The target is a DUF7683 domain-containing protein from Gammaproteobacteria.

Target sequence: MIDFKYKVRRYIAEYSEETEELIAEHELIDFDLNKFKIEFGEINPEQPMFGCYPISPSNISFLEKYLGNELKWDFQKSSFFVEARAI

Starting nanobody sequence: QVQLVESGGALVQPGGSLRLSCAASGFTLKYYSMRWYRQAPGKEREWVAYIRAGGTYTSYEDSVKGRFTISRDDARNTVYLQMNSLKPEDTAVYYCAKLIFGEPDGEVLSWGQGTQVTVSS

All structures and effects on binding described here are computed predictions, not laboratory measurements.

Trial 1. In the nanobody, Y57 of CDR2 rests against target E20, and F101 of CDR3 nestles among target Y6, V8, F50, A84, R85 and A86. Is Y57F/F101Y predicted to outperform the parent sequence, meaning the best design so far?

Result: No, it underperforms and is dropped. No reliable binding arrangement emerges, and neither mutation can be blamed alone.

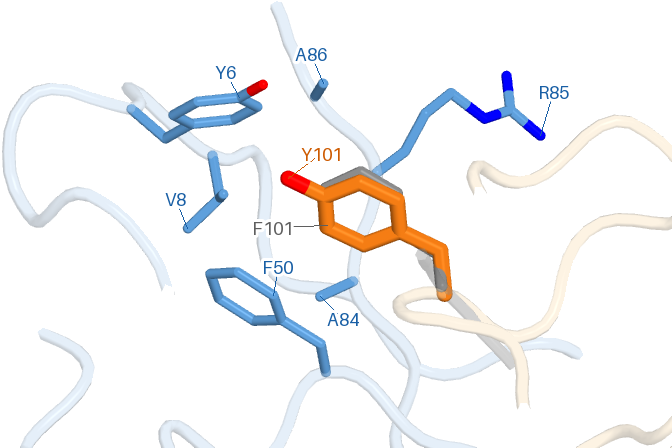
F101Y is shown with the old side chain gray, the new one orange, and target Y6, V8, F50, A84, R85 and A86 blue. Throughout, dashed lines are the polar contacts of just the one model drawn; the text counts only contacts that most of the models share.

Trial 2. Binder Y32 in CDR1 lies against target F50 and G51, hydrogen-bonding to Q47 and the G51 backbone. How does Y32F affect predicted binding?

Result: Negligibly, most likely, so the parent sequence stays. The ring keeps its packing without either hydrogen bond, suggesting that the hydroxyl adds little.

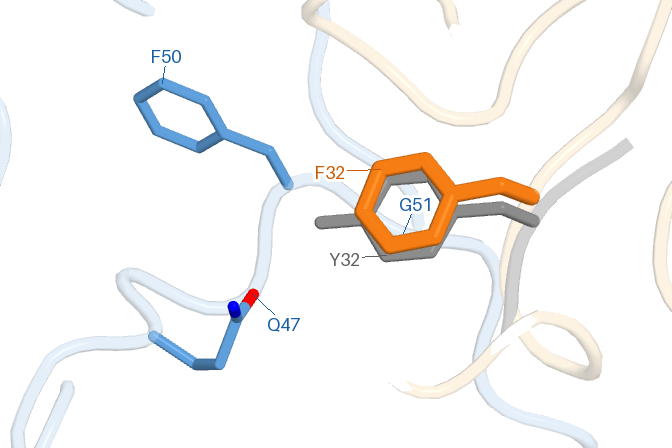
Y32F is shown with target Q47, F50 and G51.

Trial 3. Binder A53 in CDR2 touches target C52. True or false: A53I strengthens predicted binding?

Result: False; it is essentially unchanged, and alanine stays. The larger isoleucine still packs only against target C52.

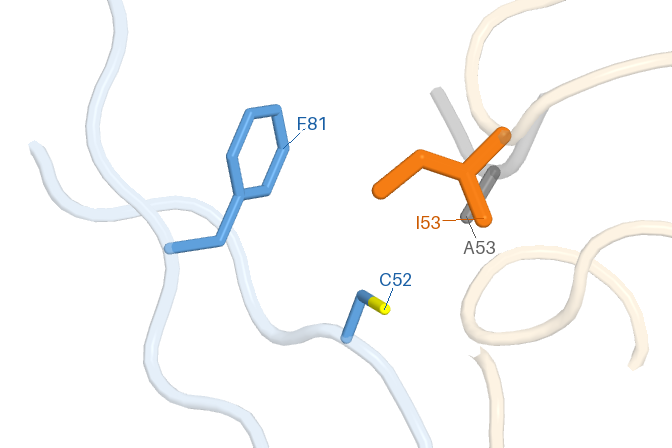
A53I is shown with target C52 and F81.

Trial 4. Binder T56 in CDR2 grazes target E20. Is T56A expected to bind better than the parent sequence?

Result: No, it is on par and is not kept. Alanine makes no lasting contact, and binder Y32 loses its bond to the target G51 backbone, apparently at little cost.

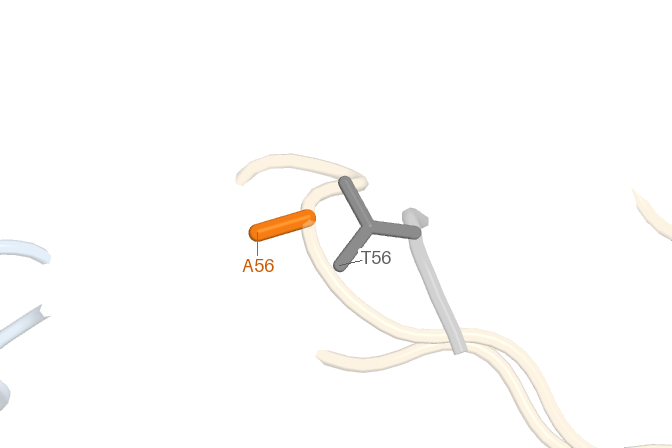
T56A is shown with no target residue close enough to draw.

Trial 5. Binder F101 covers the target patch of Y6, V8, F50 and A84 through A86. What is the predicted impact of F101L?

Result: Negative, most likely, so it is dropped. The nanobody can no longer be placed with confidence. Leucine may be a poor fit where the flat ring sits.

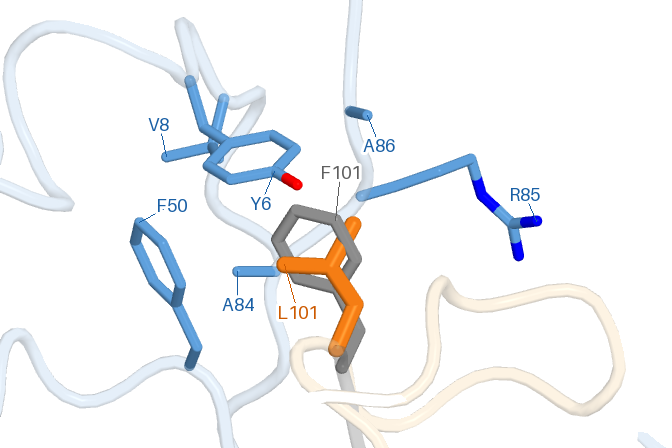
F101L is shown with target Y6, V8, F50, A84, R85 and A86.

Trial 6. Binder G54 in CDR2 has no stable contact, while G102 in CDR3 shares a backbone hydrogen bond with target F50. True or false: G54F/G102S strengthens modelled binding?

Result: True, and this becomes the parent sequence. F54 packs against target C52, P54 and F81, while S102 trades the backbone bond for glancing contacts. Binder E107 gains a hydrogen bond to target Y6, though binder G26 and Y32 lose contacts. Burial of the new ring plausibly helps, but this trial does not separate the two mutations.

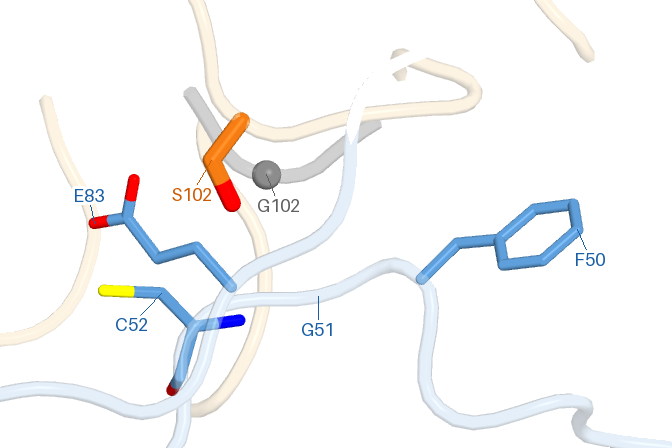
G102S is shown with target F50, G51, C52 and E83.

Trial 7. Binder T56 now hydrogen-bonds to target E20. Is T56F predicted to outperform the parent sequence?

Result: No, it performs similarly, and threonine stays. The ring only brushes target E20. A new salt bridge from binder R52 to target E83 may offset the bonds lost at binder positions 56 and 107.

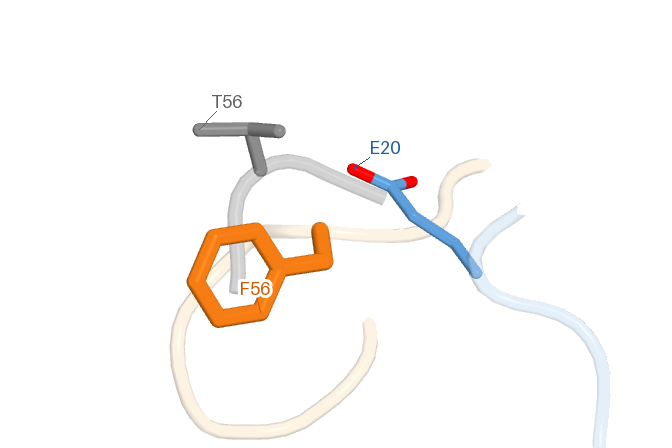
T56F is shown with target E20.

Trial 8. Binder F27 in CDR1 just reaches target Q47. How would you describe the impact of F27Y on predicted binding?

Result: Probably negligible, so it is not kept. Y27 packs against target Q47 and hydrogen-bonds to it, and binder R52 gains polar links to target Y15 and E83. The contacts do not explain the lack of benefit.

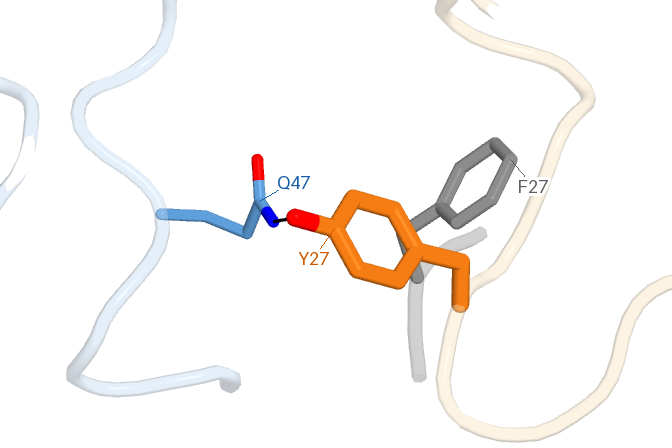
F27Y is shown with target Q47.

Trial 9. Binder R52 in CDR2 lightly touches target Y15, C52 and F81. True or false: R52Y improves computed binding?

Result: False; predicted binding weakens, and arginine stays. Y52 hydrogen-bonds to target Y15 and E83 and packs against Y15 and C52, but binder E107 loses its bond to target Y6. A rigid ring may suit this site less than a flexible, positive side chain.

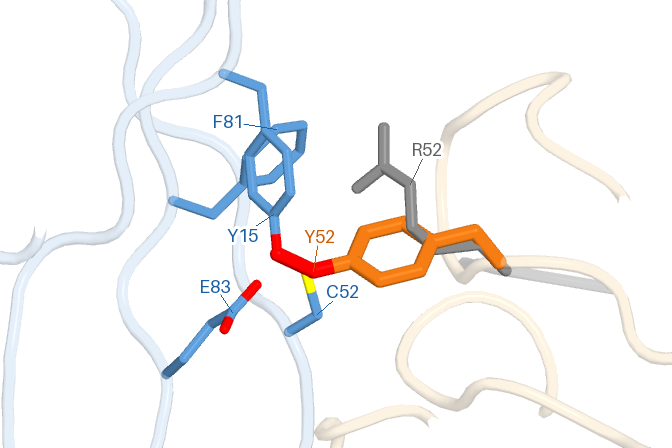
R52Y is shown with target Y15, C52, F81 and E83.

Trial 10. Binder S102 skims target F50, G51, C52, E83 and A84. Is S102N expected to beat the parent sequence?

Result: No, the two are level, and the parent sequence stands. N102 hydrogen-bonds to the target F50 backbone and rests against G51, without evident net gain.

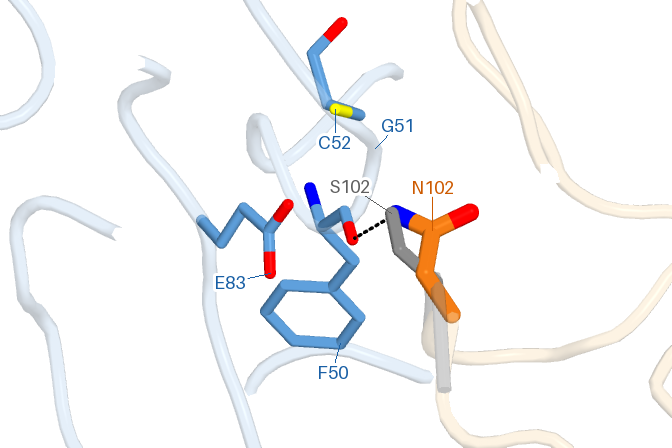
S102N is shown with target F50, G51, C52 and E83.

Trial 11. Binder F54 sits against target C52, P54 and F81. What effect does F54W have on predicted binding?

Result: Most likely a positive one, and it is carried forward. Tryptophan keeps that packing and hydrogen-bonds to the target C52 backbone, while the binder Y57 backbone gains a bond to target E20. The indole probably helps by pairing a broad nonpolar face with an NH donor.

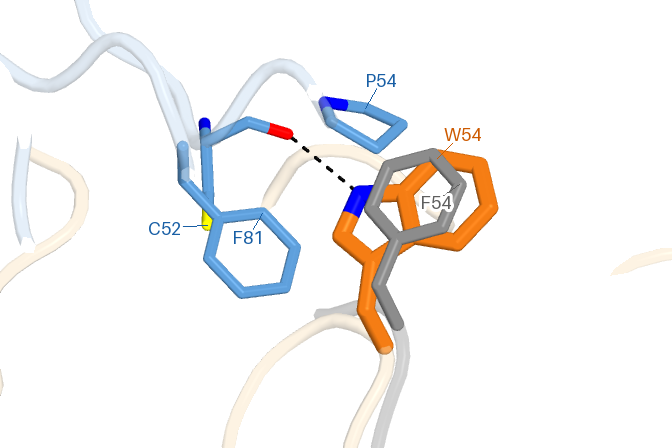
F54W is shown with target C52, P54 and F81.

Trial 12. Binder W54 thus covers target C52, P54 and F81 and bonds to the C52 backbone. True or false: W54S strengthens predicted binding?

Result: False; it gets weaker, and tryptophan stays. Serine retains only target F81. Binder Y31 gains a bond to the target F40 backbone, but binder T56 and Y57 lose theirs to target E20, and binder I100 no longer packs against target F50. Serine is probably too small to cover the patch.

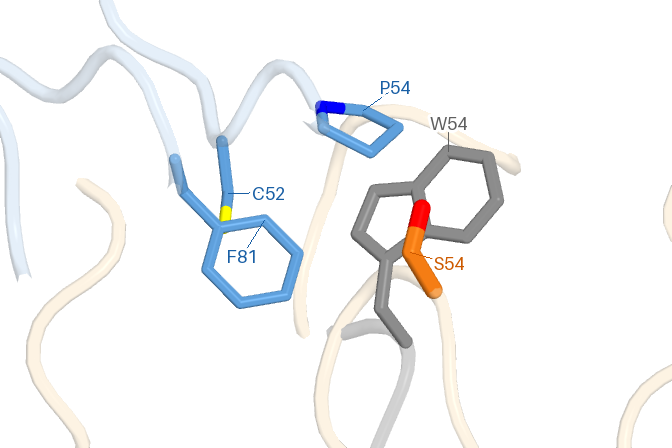
W54S is shown with target C52, P54 and F81.

Trial 13. Binder D105 in CDR3 has no consistent contact with the target. Is D105W predicted to outperform the parent sequence?

Result: No, it is on par and is set aside. Tryptophan finds no partner either, so its bulk seems wasted. Elsewhere, binder R52 gains a salt bridge to target E20, and binder A53 loses its packing against target C52.

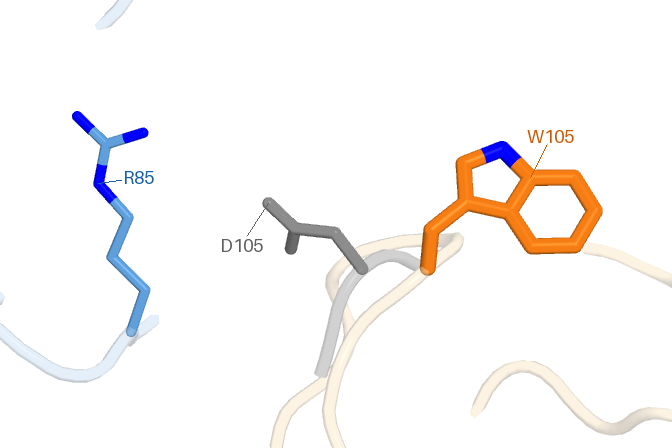
D105W is shown with target R85.

Trial 14. Binder R52 now leans on target Y15 and hydrogen-bonds to the E20 backbone. What is the predicted impact of R52Y in this setting?

Result: Probably negative, so arginine remains. Y52 packs against target Y15, C52 and F81 and bonds to E83, and binder S102 bonds to the target A84 backbone. However, binder positions 52, 56 and 57 all lose their hydrogen bonds to target E20, which may outweigh those gains.

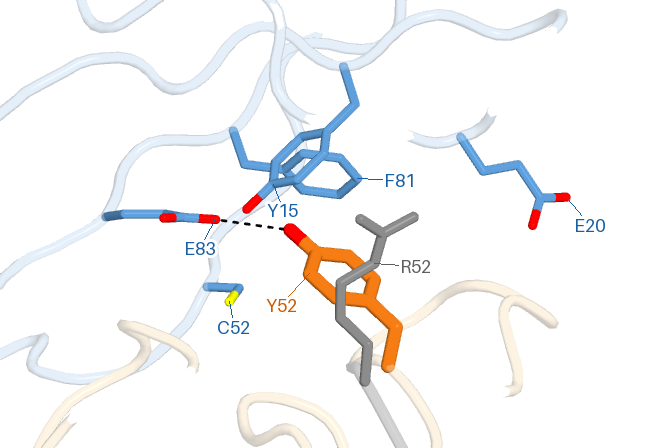
R52Y is shown with target Y15, E20, C52, F81 and E83.

Trial 15. Binder F101 still lies among target Y6, V8, F50 and A84 through A86. True or false: F101G strengthens modelled binding?

Result: True, and it joins the parent sequence. The nanobody shifts, and G101 forms backbone-to-backbone hydrogen bonds with target F50 and A84. Binder I100 moves from target Y6 onto A84, R85 and A86. Removing the side chain may let the main chain approach in a way that leucine or tyrosine would obstruct.

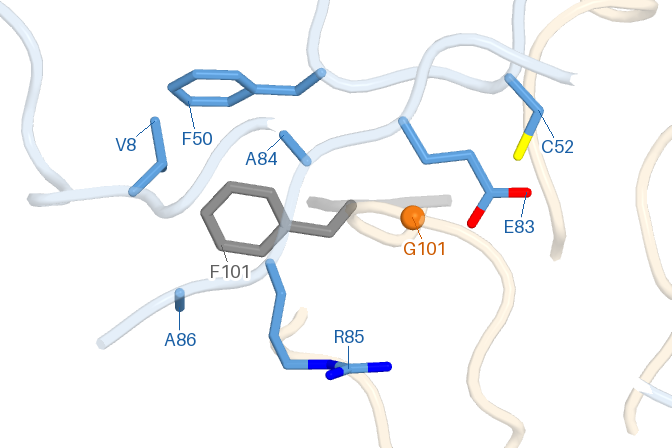
F101G is shown with target V8, F50, C52 and E83 through A86.

Trial 16. In the shifted complex, binder W54 still contacts target C52, P54 and F81 and bonds to the C52 backbone. Is W54F expected to outperform the parent sequence?

Result: No, it underperforms and is dropped. Phenylalanine touches the same residues but lacks the hydrogen bond, supporting a role for the indole NH, although ring size may also matter.

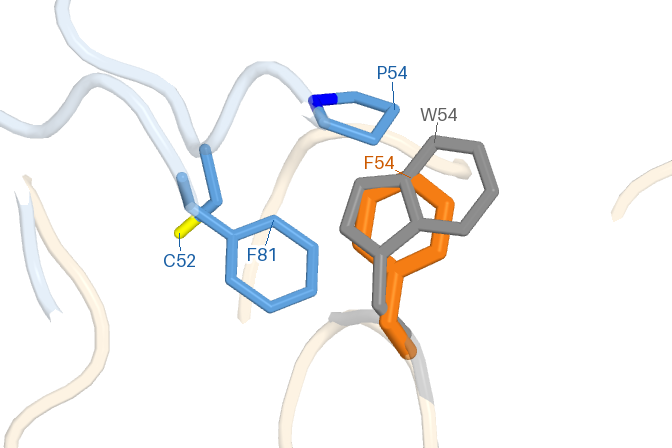
W54F is shown with target C52, P54 and F81.

Trial 17. Binder S102 now hydrogen-bonds to target Y15 and E83. How does S102G affect predicted binding?

Result: Positively, most likely, and it is kept. Glycine bonds to the same partners through its backbone, and its flexibility may let the loop settle more comfortably.

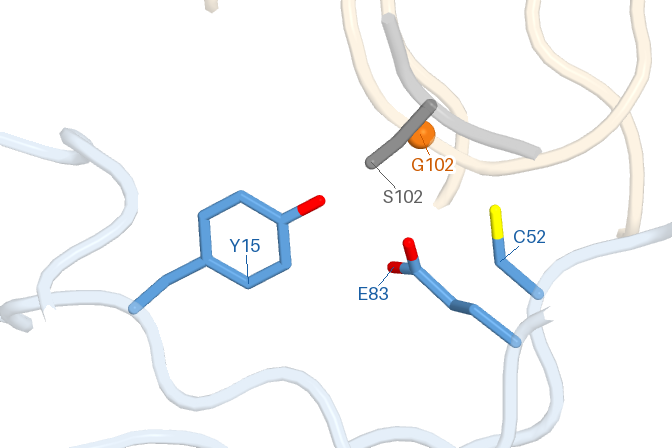
S102G is shown with target Y15, C52 and E83.

Trial 18. Binder G102 holds target Y15 and E83 through its main chain. True or false: G102H strengthens predicted binding?

Result: False; it weakens, and glycine stays. Histidine packs against target Y15, C52, F81 and E83 and bonds to E83, but the backbone bonds disappear. Its bulk may keep the loop from lying close.

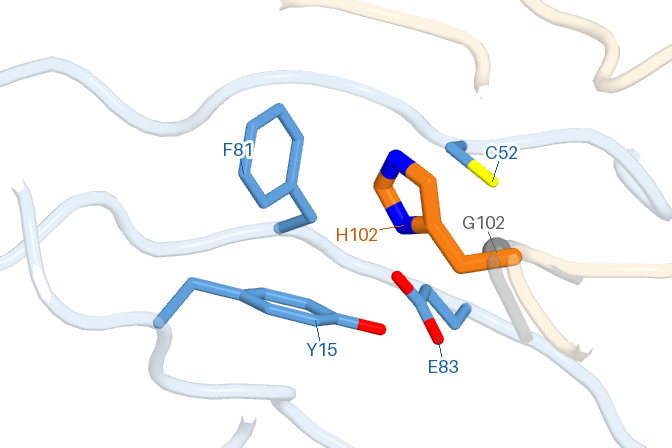
G102H is shown with target Y15, C52, F81 and E83.

The best design overall comes from trial 17. It differs from the start by G54W/F101G and is predicted to bind far better, with a confidently modelled interface.

Final sequence: QVQLVESGGALVQPGGSLRLSCAASGFTLKYYSMRWYRQAPGKEREWVAYIRAWGTYTSYEDSVKGRFTISRDDARNTVYLQMNSLKPEDTAVYYCAKLIGGEPDGEVLSWGQGTQVTVSS

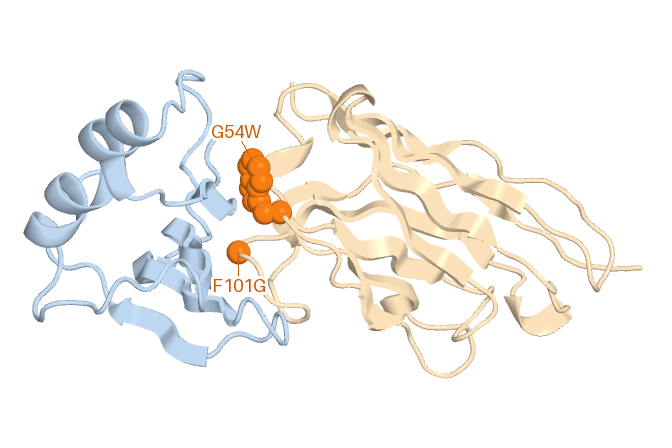
The final complex is shown with the target pale blue, the binder pale orange and the changed positions, G54W/F101G, as orange spheres.

Against this target, the predictions favor a large aromatic hydrogen-bond donor at binder position 54, where tryptophan covers target C52, P54 and F81. In CDR3 they favor glycine at 101 and 102, letting the backbone bond to target F50, Y15 and E83 while the binder's nonpolar I100 packs against target F50, A84 and R85. Arginine is preferred to tyrosine at binder position 52, where it joins T56 and Y57 in holding target E20. The binder's aromatic Y31 and Y32 line the target stretch from F50 to P54, and binder E107, V108 and L109 gather around target Y6.

The predictions argue against shrinking W54, placing tyrosine at 52, or putting bulk at 101 or 102 in the binder. The mutations tried at binder positions 27, 32, 53, 56 and 105 make little difference where tested, and extra contacts are not favored when they come at the cost of the close backbone fit.